# A minibinder against a SocA-like Panacea domain

A phenylalanine on a surface loop is the landmark of this site, with aromatic side chains from the starting binder gathered around it. It belongs to the target, a bacterial antitoxin SocA-like Panacea domain-containing protein, whose partner here is a 63-residue minibinder. All structures and outcomes come from computational prediction, and none has been confirmed by experiment.

Target sequence: MVRVNDVAEYILQNCSSPMSAMKLQKLCYYSQAWSLVWDDAPLFAQEFQAWKNGPVCPDLYSEHRGQFSVEAGEVNGNACALNSMQRETVDAVLKYYGKHSAQWLSDLTHAEAPWLEARGDNEEGTRCMNVISQAAMAEYYGSLPPDAANTDIPN

Starting binder: MRSDLSLEEKAKEIKSKIKDPNEPAEKLTKKFKEVFPDLTDYEIDFLLAYVRYGPGNYFGYPD

Co-folded model of the target and the binder:
């Protein structure tokens, strides 16, 4: 298992720079989600919380607090800590999700059960620090119907 | 001409033209490109955040 910082650094090295901090957070979230589905294991132990504008990992947030954008080398991560299976998972996430804006990704998470269930009472627009469980992520993303982009998951 | 504006100046002009900042991101992006056709992906993210949240906390950060 690696740290969220290591996954974040890998993403920054393999995408155009600078990247908005919100986009980086969402790409780390989807990397964790699809690792749980495809590899039956989390990439990292750090948790995501159901913040107003989608899932946020507070441990990663501490590396970019006060910044709109992030560049490689700013998140105290080691991209080389990822093994080949982990890199394949993150690469697939980048291919499907990386073409979308931070706000598109945020809007998507607002429509998905893991974020919605962690919010609990449907108080849109309010602050929330509830944890989005790995079980909820595995269940939701593992149940998605097949399509050409993000559901190449074996039955 | 319009390409001479700073990103903040572009953001202010765009915000004055957007009636609903909570429209889907793709629709807002299309409107931005109608005004500024040469926006980078980074500039699009900045403009989206500016329109939706203003110059401030983009994460809905809990204290």
């Amino acid at each position: 298992m690696v740290r969220v910082n290591d996954v974040a650094e890998y993403i920054l090295q393999n995408c155009s720079s600078p990247m908005s901090a919100m986009k980086l957070q969402k790409l780390c979230y989807y990397s964790q989600a699809w690792s749980l589905v495809w590899d039956d294991a989390p990439l990292f132990a750090q948790e995501f919380q159901a913040w107003k504008n989608g899932p946020v990992c507070p441990d990663l947030y501490s590396e970019h607090r006060g910044q709109f954008s992030v560049e490689a080398g700013e998140v105290n991560g080691n991209a080389c800590a990822l093994n080949s299976m982990q890199r394949e998972t993150v690469d697939a996430v980048l291919k499907y999700y990386g073409k979308h804006s931070a706000q598109w990704l945020s809007d998507l998470t607002h429509a998905e059960a893991p974020w919605l269930e962690a919010r609990g009472d449907n108080e849109e627009g309010t602050r929330c620090m509830n944890v989005i469980s790995q079980a909820a992520m595995a269940e939701y993303y593992g149940s998605l119907p097949p399509d050409a982009a993000n559901t190449d998951i074996p039955n | 001409m319009r390409s001479d504006l700073s990103l903040e100046e572009k953001a202010k002009e765009i915000k004055s033209k957007i009636k609903d900042p909570n429209e889907p991101a793709e629709k807002l992006t299309k409107k931005f490109k109608e005004v500024f056709p040469d926006l980078t992906d980074y500039e699009i993210d900045f403009l989206l955040a500016y329109v939706r949240y203003g110059p401030g906390n983009y994460f809905g950060y809990p204290d």

That landmark is target Phe68, contacted by binder Tyr42, Phe46 and Tyr58. The binder's third helix also makes polar bonds through Asp45, Arg52 and Tyr53, while its second helix rests on target Gln103 and Trp104. Its C-terminal loop sets Phe59 in a largely hydrophobic pocket and ends beside target Arg127.

Each round makes substitutions in the best binder so far, the incumbent, and is judged against it. Only an improvement is carried forward.

## The aromatic contacts of helix 3 and the tail

Round 1 changes phenylalanine 46 to glutamine and aspartate 63 to glutamate, and the variant is predicted to bind far more weakly than the incumbent. Phe46 normally lies against target Phe68, and Asp63 forms a salt bridge with target Arg127. The variant cannot be placed reliably. Since glutamate keeps the charge, the lost ring is the likelier culprit, though the pair cannot be separated.

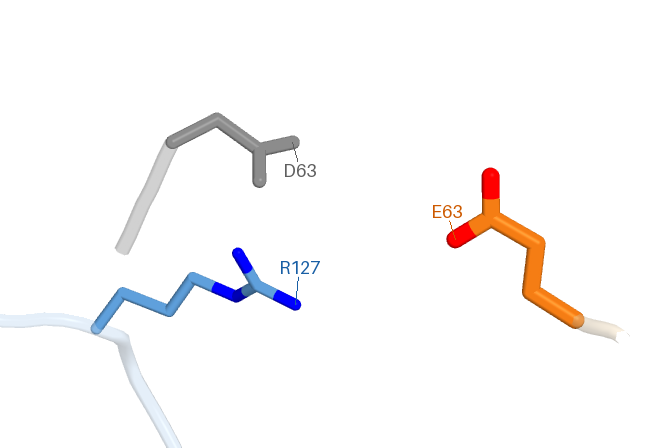
Aspartate 63 to glutamate near target Arg127, overlaid on the earlier pose, with the old side chain gray, the new one orange and the target blue. Dashes in these pictures mark polar contacts in a single prediction; a bond that most other predictions lack is treated as absent in the text.

Round 2 takes phenylalanine 59 to glutamate and tyrosine 61 to aspartate, and the computed verdict is a loss. Both original rings touch target Trp51, and Phe59 also reaches target Ala21, Met22, Val56, Tyr61 and His64. No dependable pose emerges, plausibly because carboxylates are costly to strip of water against so nonpolar a surface.

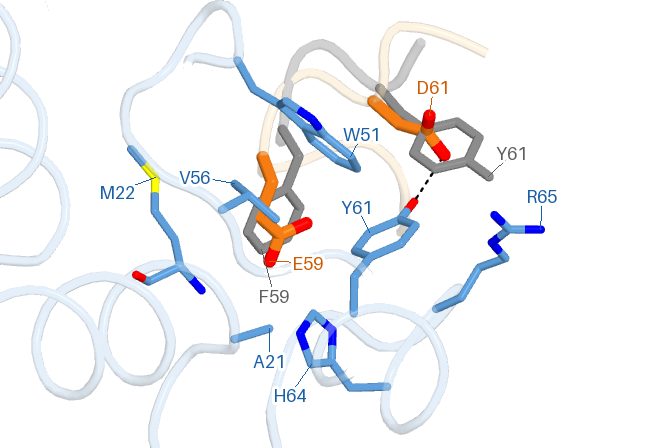
Phenylalanine 59 to glutamate and tyrosine 61 to aspartate, with target Met22, Trp51, Val56 and His64.

With tyrosine 42 to phenylalanine and tyrosine 58 to phenylalanine in round 3, the binder is predicted to grip the target less well. Phe42 keeps target Pro18, Phe68 and Ser69 and adds Met19. Phe58 stays on target Phe68 but gives up Met22 and a backbone hydrogen bond to Asn53. The contacts point toward position 58, without proving it responsible.

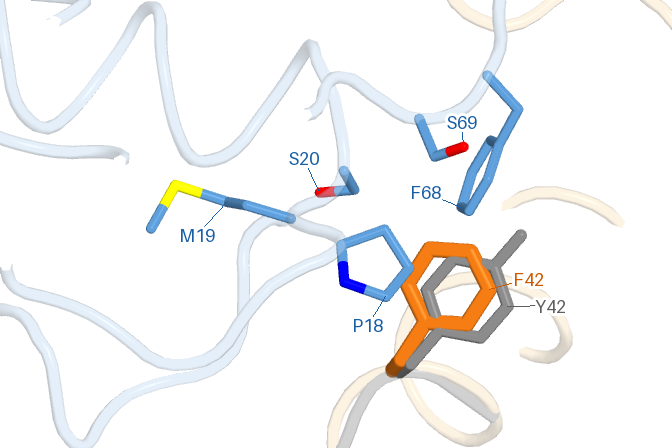
Tyrosine 42 to phenylalanine, with target Pro18, Met19, Phe68 and Ser69.

If the binder takes on glutamate 26 to arginine and tyrosine 42 to histidine, as in round 4, its engagement is expected to be severely impaired. Glu26 rests on target Trp104, and Tyr42 spans target Pro18 and Phe68; where their replacements sit is uncertain. The charge reversal or the smaller, more polar ring could each be costly.

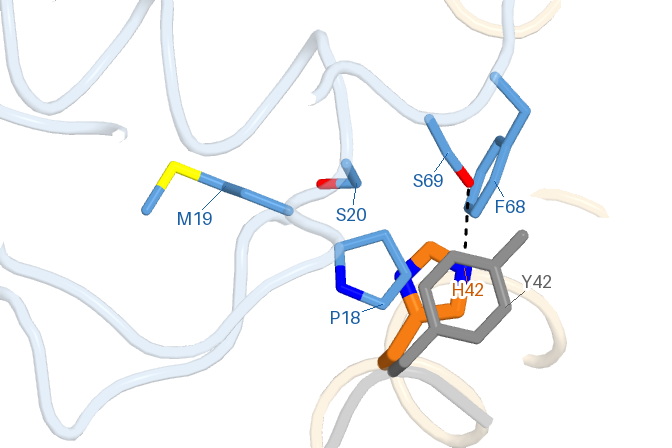
Tyrosine 42 to histidine, with target Pro18, Phe68 and Ser69.

The round 5 variant, phenylalanine 46 to methionine with glycine 60 to tryptophan, comes out with much lower predicted affinity. Target Phe68 again loses an aromatic partner, while Gly60, which only grazes target Trp51, Lys52, Asn53 and Arg127, gains considerable bulk. Without a trustworthy pose, the damage cannot be assigned to either.

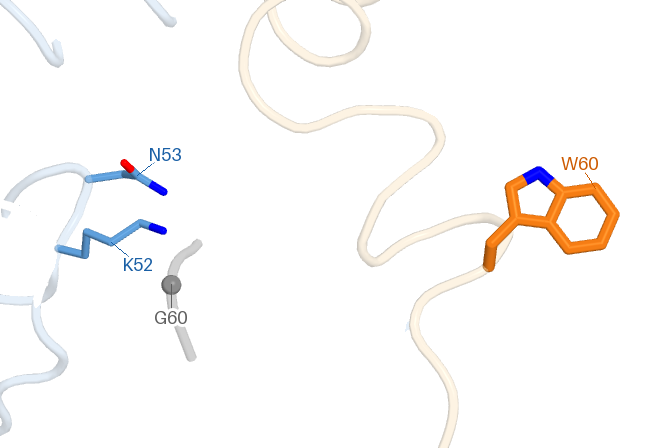
Glycine 60 to tryptophan, overlaid on the earlier pose beside target Lys52 and Asn53.

## The helical contacts and the end of the tail

Under proline 24 to asparagine and tyrosine 53 to threonine in round 6, modelled binding is far worse. Pro24 merely brushes target Asp107, but Tyr53 hydrogen bonds to target Asn53 and Gln103. The variant's placement is unresolved. Threonine is probably too short to make those bonds, and removing proline may loosen the approach to helix 2.

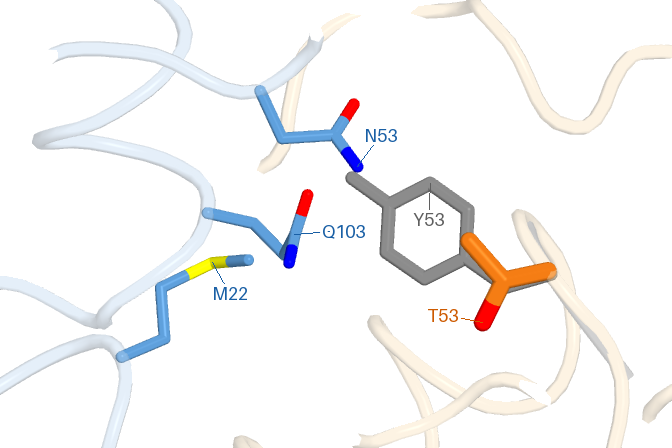
Tyrosine 53 to threonine, overlaid on the earlier pose with target Met22, Asn53 and Gln103.

Round 7 combines alanine 25 to leucine, aspartate 45 to glutamate, phenylalanine 59 to methionine and aspartate 63 to asparagine, and is predicted to bind more weakly than the incumbent. Asp45 hydrogen bonds to target Ser20 and the Ala102 backbone, a geometry that an extra methylene could upset. The variant also adds bulk by target Trp104 and removes the pocket ring and the charge facing target Arg127. No firm pose distinguishes these effects.

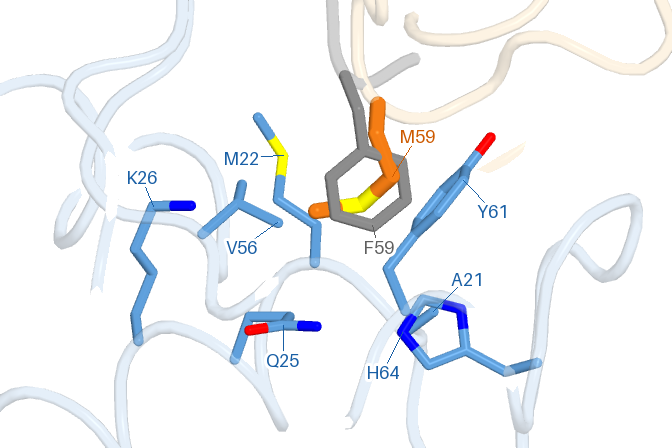
Phenylalanine 59 to methionine, with target Ala21, Met22, Val56 and His64.

Round 8 takes proline 62 to phenylalanine and aspartate 63 to glutamate, and the computed verdict is neutral. The pose shifts, however. Where Pro62 touches target Trp51, Arg127 and Met129, Phe62 enters the pocket at target Ala21, Met22 and Val56, and binder Phe59 picks up target Arg65 and Gly66. Glu63 trades target Arg127 for Arg65 and hydrogen bonds to target Tyr61. Meanwhile binder Arg52 loses its salt bridge to target Asp107, and binder Tyr53 its bond to target Gln103. Gains and losses seem to cancel, and the incumbent stays.

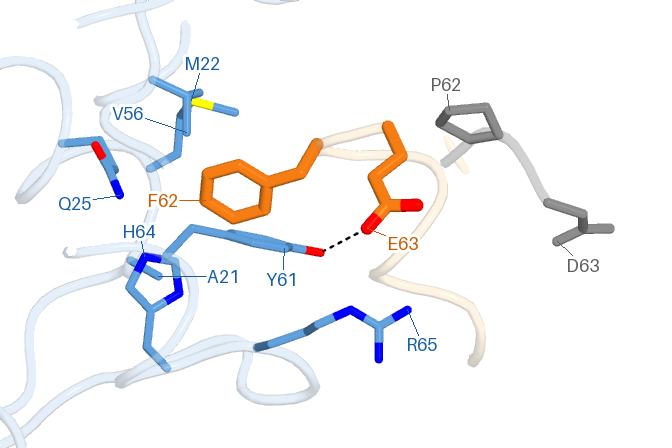
Proline 62 to phenylalanine and aspartate 63 to glutamate, with the old binder overlaid on the new pose near target Met22, Tyr61 and Arg65.

With alanine 25 to methionine and leucine 48 to arginine in round 9, the predicted grip is far poorer. Both original residues lean on target Gln103, and Ala25 also meets target Trp104. Longer side chains may crowd this junction of helices, although the modelled complex is too uncertain to show it.

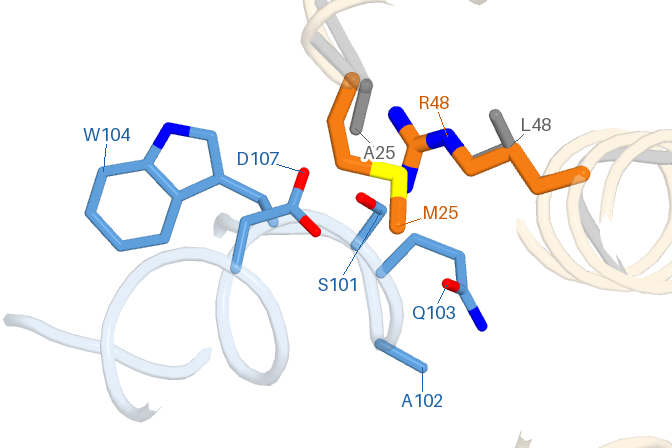
Alanine 25 to methionine and leucine 48 to arginine, overlaid on the earlier pose by target Gln103, Trp104 and Asp107.

If the binder adopts round 10's alanine 25 to glutamine, aspartate 45 to phenylalanine, tyrosine 61 to tryptophan and proline 62 to serine, its engagement is expected to suffer badly. Phenylalanine cannot reproduce the hydrogen bonds of Asp45, and the residues facing target Trp104 and Trp51 change as well. No convincing arrangement emerges to separate the causes.

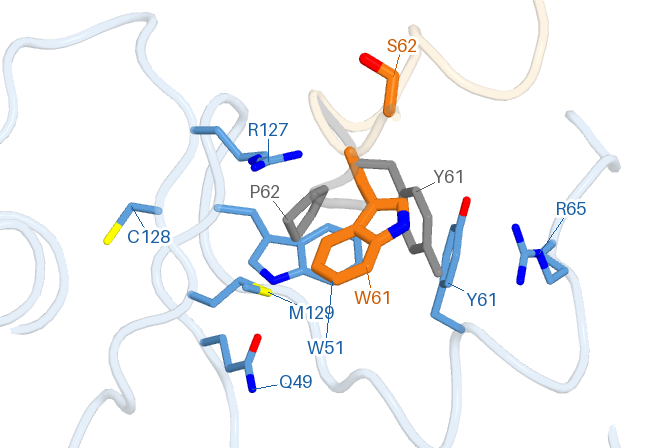
Tyrosine 61 to tryptophan and proline 62 to serine, with target Trp51, Arg127 and Met129.

Round 11, aspartate 45 to isoleucine with phenylalanine 59 to leucine, is modelled as sharply lowering affinity. Isoleucine offers no side-chain acceptor to target Ser20 or Ala102, and leucine may fill the pocket less completely than Phe59. Both readings rest on the old contacts, since the new ones are undefined.

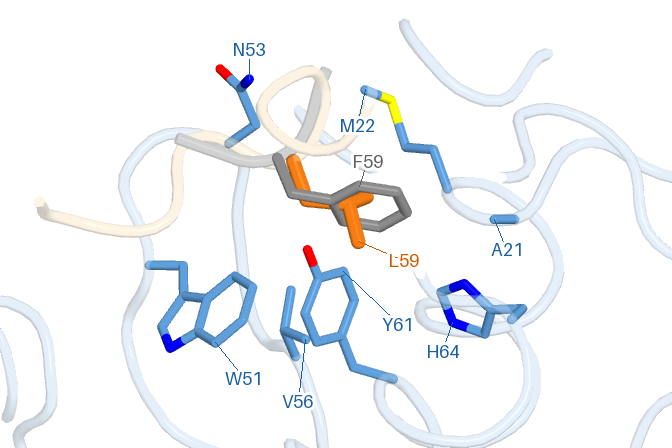
Phenylalanine 59 to leucine, with target Met22, Trp51, Val56 and His64.

Under aspartate 45 to valine and arginine 52 to tyrosine in round 12, predicted binding is far worse. Helix 3 gives up the carboxylate facing target Ser20, along with the guanidinium that bonds to target Gln103 and pairs with Asp107. The binder finds no settled position, consistent with these polar groups helping to align it.

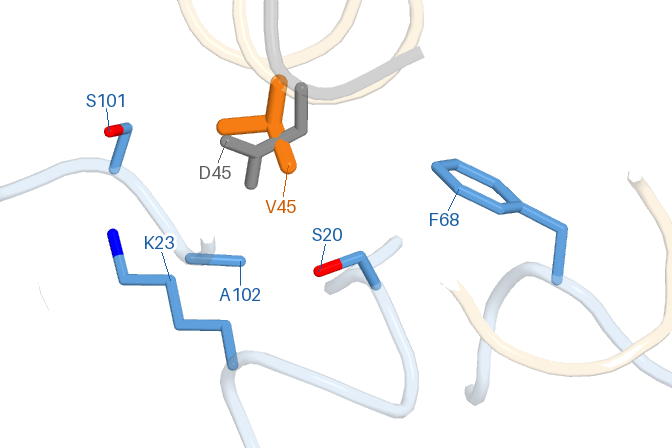
Aspartate 45 to valine, overlaid on the earlier pose with target Ser20, Lys23, Ser101 and Ala102.

Round 13 changes alanine 25 to proline and proline 62 to leucine, and the variant is predicted to bind more tightly than the incumbent. Pro25 keeps alanine's contacts with target Gln103 and Trp104, and may steady the start of helix 2, where proline is often comfortable. Leu62 only skims target Trp51 and Lys52, and the hydrogen bonds from binder Arg52 to target Gln103 and binder Tyr58 to target Asn53 disappear. The contacts therefore do not explain the gain. Both substitutions pass into the new incumbent.

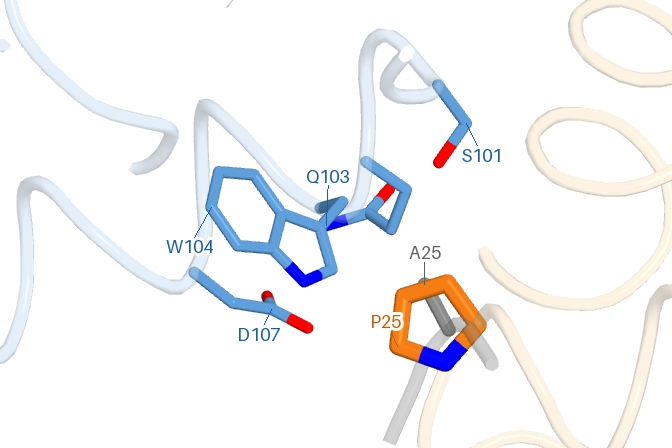
Alanine 25 to proline, with target Ser101, Gln103, Trp104 and Asp107.

## Around the target's Phe68 loop

Round 14 takes tyrosine 42 to arginine and tyrosine 58 to isoleucine, and the computed verdict is a heavy loss. Both tyrosines lie against target Phe68, and their replacements cannot be located with confidence. A flexible cation and a branched aliphatic group are probably poor stand-ins for flat rings here.

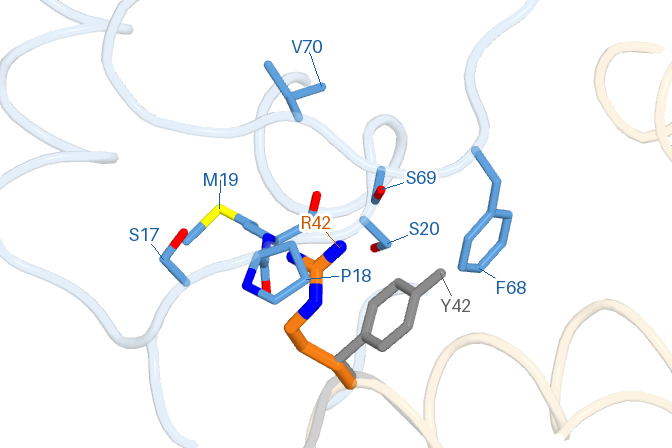
Tyrosine 42 to arginine, overlaid on the earlier pose with target Pro18, Phe68 and Ser69.

With glutamate 26 to phenylalanine and tyrosine 61 to glutamine in round 15, the binder is predicted to hold the target far less well. In this incumbent, binder Glu26 and Tyr61 make only glancing contact with target Trp104 and Lys52, respectively. Such light contacts do not account for the large drop, and the variant offers no reliable structure to consult.

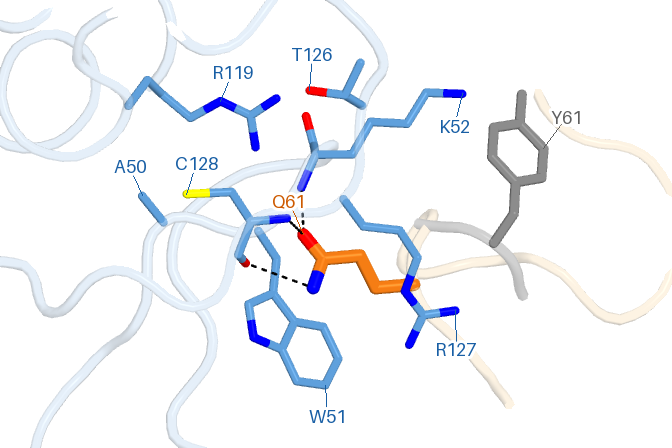
Tyrosine 61 to glutamine, with target Trp51, Lys52 and Arg127.

If the binder takes on arginine 52 to histidine and phenylalanine 59 to tyrosine in round 16, its engagement is expected to be greatly impaired. Phe59 by now just grazes target Met22, whereas Arg52 still pairs with target Asp107. A shorter, mostly neutral histidine would probably break that salt bridge, though the uncertain pose leaves either substitution suspect.

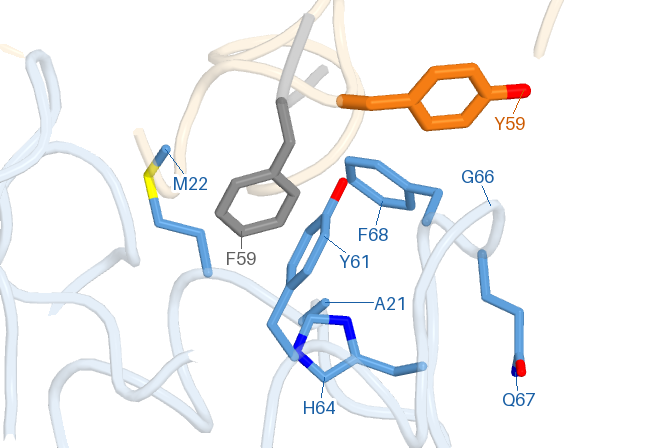
Phenylalanine 59 to tyrosine, overlaid on the earlier pose with target Met22, Gln67 and Phe68.

Round 17, tyrosine 42 to phenylalanine with asparagine 57 to glycine, is modelled as raising affinity. Phe42 retains target Pro18, Phe68 and Ser69 and adds Met19 and Ser20. Position 57 has no persistent target contact in either form, but glycine may let the tail turn differently: binder Tyr61 gains target Phe68 and a backbone hydrogen bond to Asn53, and binder Leu62 reaches target Ala21. Both substitutions are kept. Phe42 also appears in the round 3 loss, so its companion or the background evidently matters.

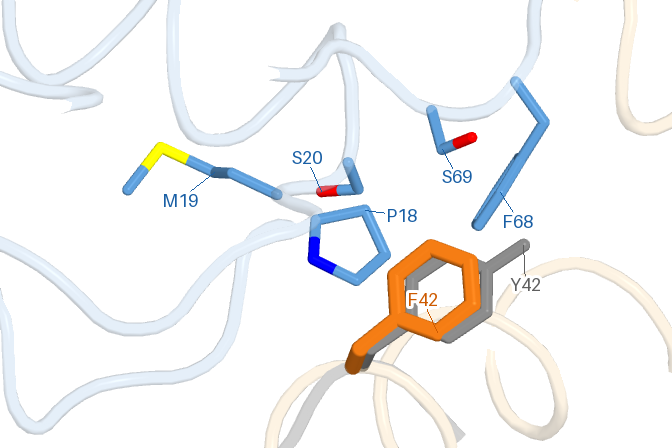
Tyrosine 42 to phenylalanine, with target Pro18, Met19, Ser20, Phe68 and Ser69.

Under round 18's glutamate 26 to aspartate, leucine 48 to histidine, phenylalanine 59 to leucine and glycine 60 to tryptophan, predicted binding is better. Asp26, like the glutamate, hardly meets target Trp104, but His48 settles against target Gln103, which leucine only brushes. Leu59 keeps target Phe68 while releasing Gln67, and Trp60 covers target Arg65 and Gly66, where glycine offers nothing. Binder Pro25 also gains target Asp107. The added packing seems to outweigh a lost hydrogen bond from binder Tyr53 to target Gln103, and all four substitutions are carried forward. Trp60 and Leu59 both figure in earlier losses, and may be better suited to the rearranged tail.

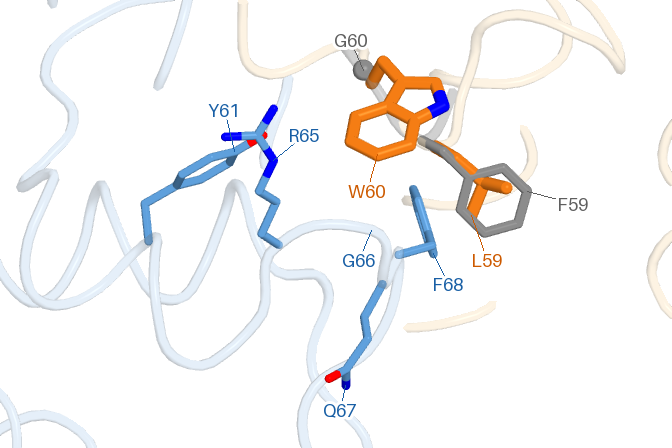
Phenylalanine 59 to leucine and glycine 60 to tryptophan, with target Arg65, Gly66, Gln67 and Phe68.

Round 19 changes aspartate 26 to arginine, aspartate 45 to asparagine, arginine 52 to lysine and tryptophan 60 to tyrosine, and is predicted to bind far more weakly than the incumbent. Here binder Asp45 still bonds to target Ser20 and Ala102, and binder Arg52 again bonds to target Gln103. Even similar side chains may disturb that network, but the smaller ring at 60 and reversed charge at 26 could contribute too. No clear pose decides the matter.

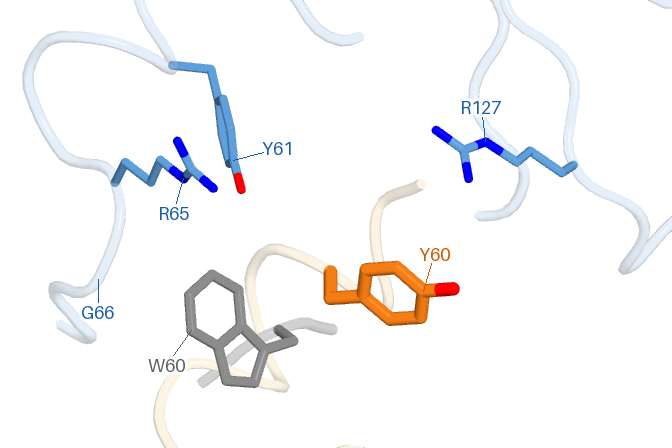
Tryptophan 60 to tyrosine, with target Tyr61, Arg65, Gly66 and Arg127.

## The interface as a whole

The best design is the round 18 variant, with a confidently modelled interface and far better predicted binding than the start. It carries Pro25, Asp26, Phe42, His48, Gly57, Leu59, Trp60 and Leu62.

Final binder: MRSDLSLEEKAKEIKSKIKDPNEPPDKLTKKFKEVFPDLTDFEIDFLHAYVRYGPGGYLWYLD

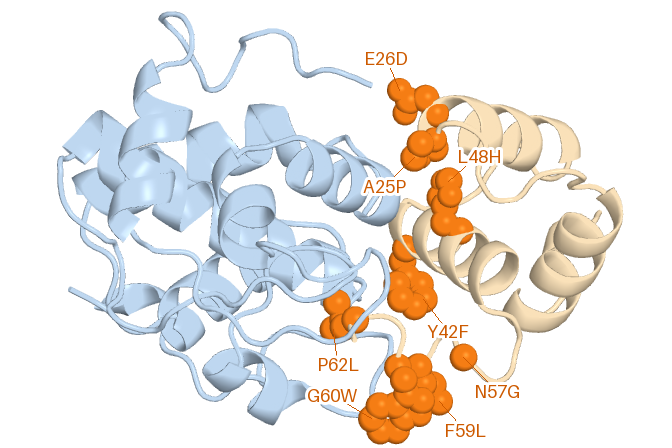
The final complex, with the target pale blue, the binder pale orange and side chains that differ from the start as orange spheres.

No substitution is tested alone, so each preference is an inference. The predictions favor a hydrophobic cluster around target Phe68, with aromatic rings at binder positions 42, 46, 58 and 61, supported by Ala49 and Leu59. On helix 3 they favor keeping Asp45 for target Ser20 and Ala102, Arg52 for target Gln103, and Tyr53 for target Asn53. Against the target helix bearing Gln103, they favor a compact proline at 25 and accommodate histidine at 48.

The tail is more adaptable. Its favored form has glycine at 57, a broad ring at 60 over target Arg65 and Gly66, leucine at 62 against target Ala21, Met22 and Tyr61, and an acid at 63 for target Arg127. The predictions argue against polar replacements for the aromatic rings, long side chains at 25, and even modest changes to Asp45 or Arg52.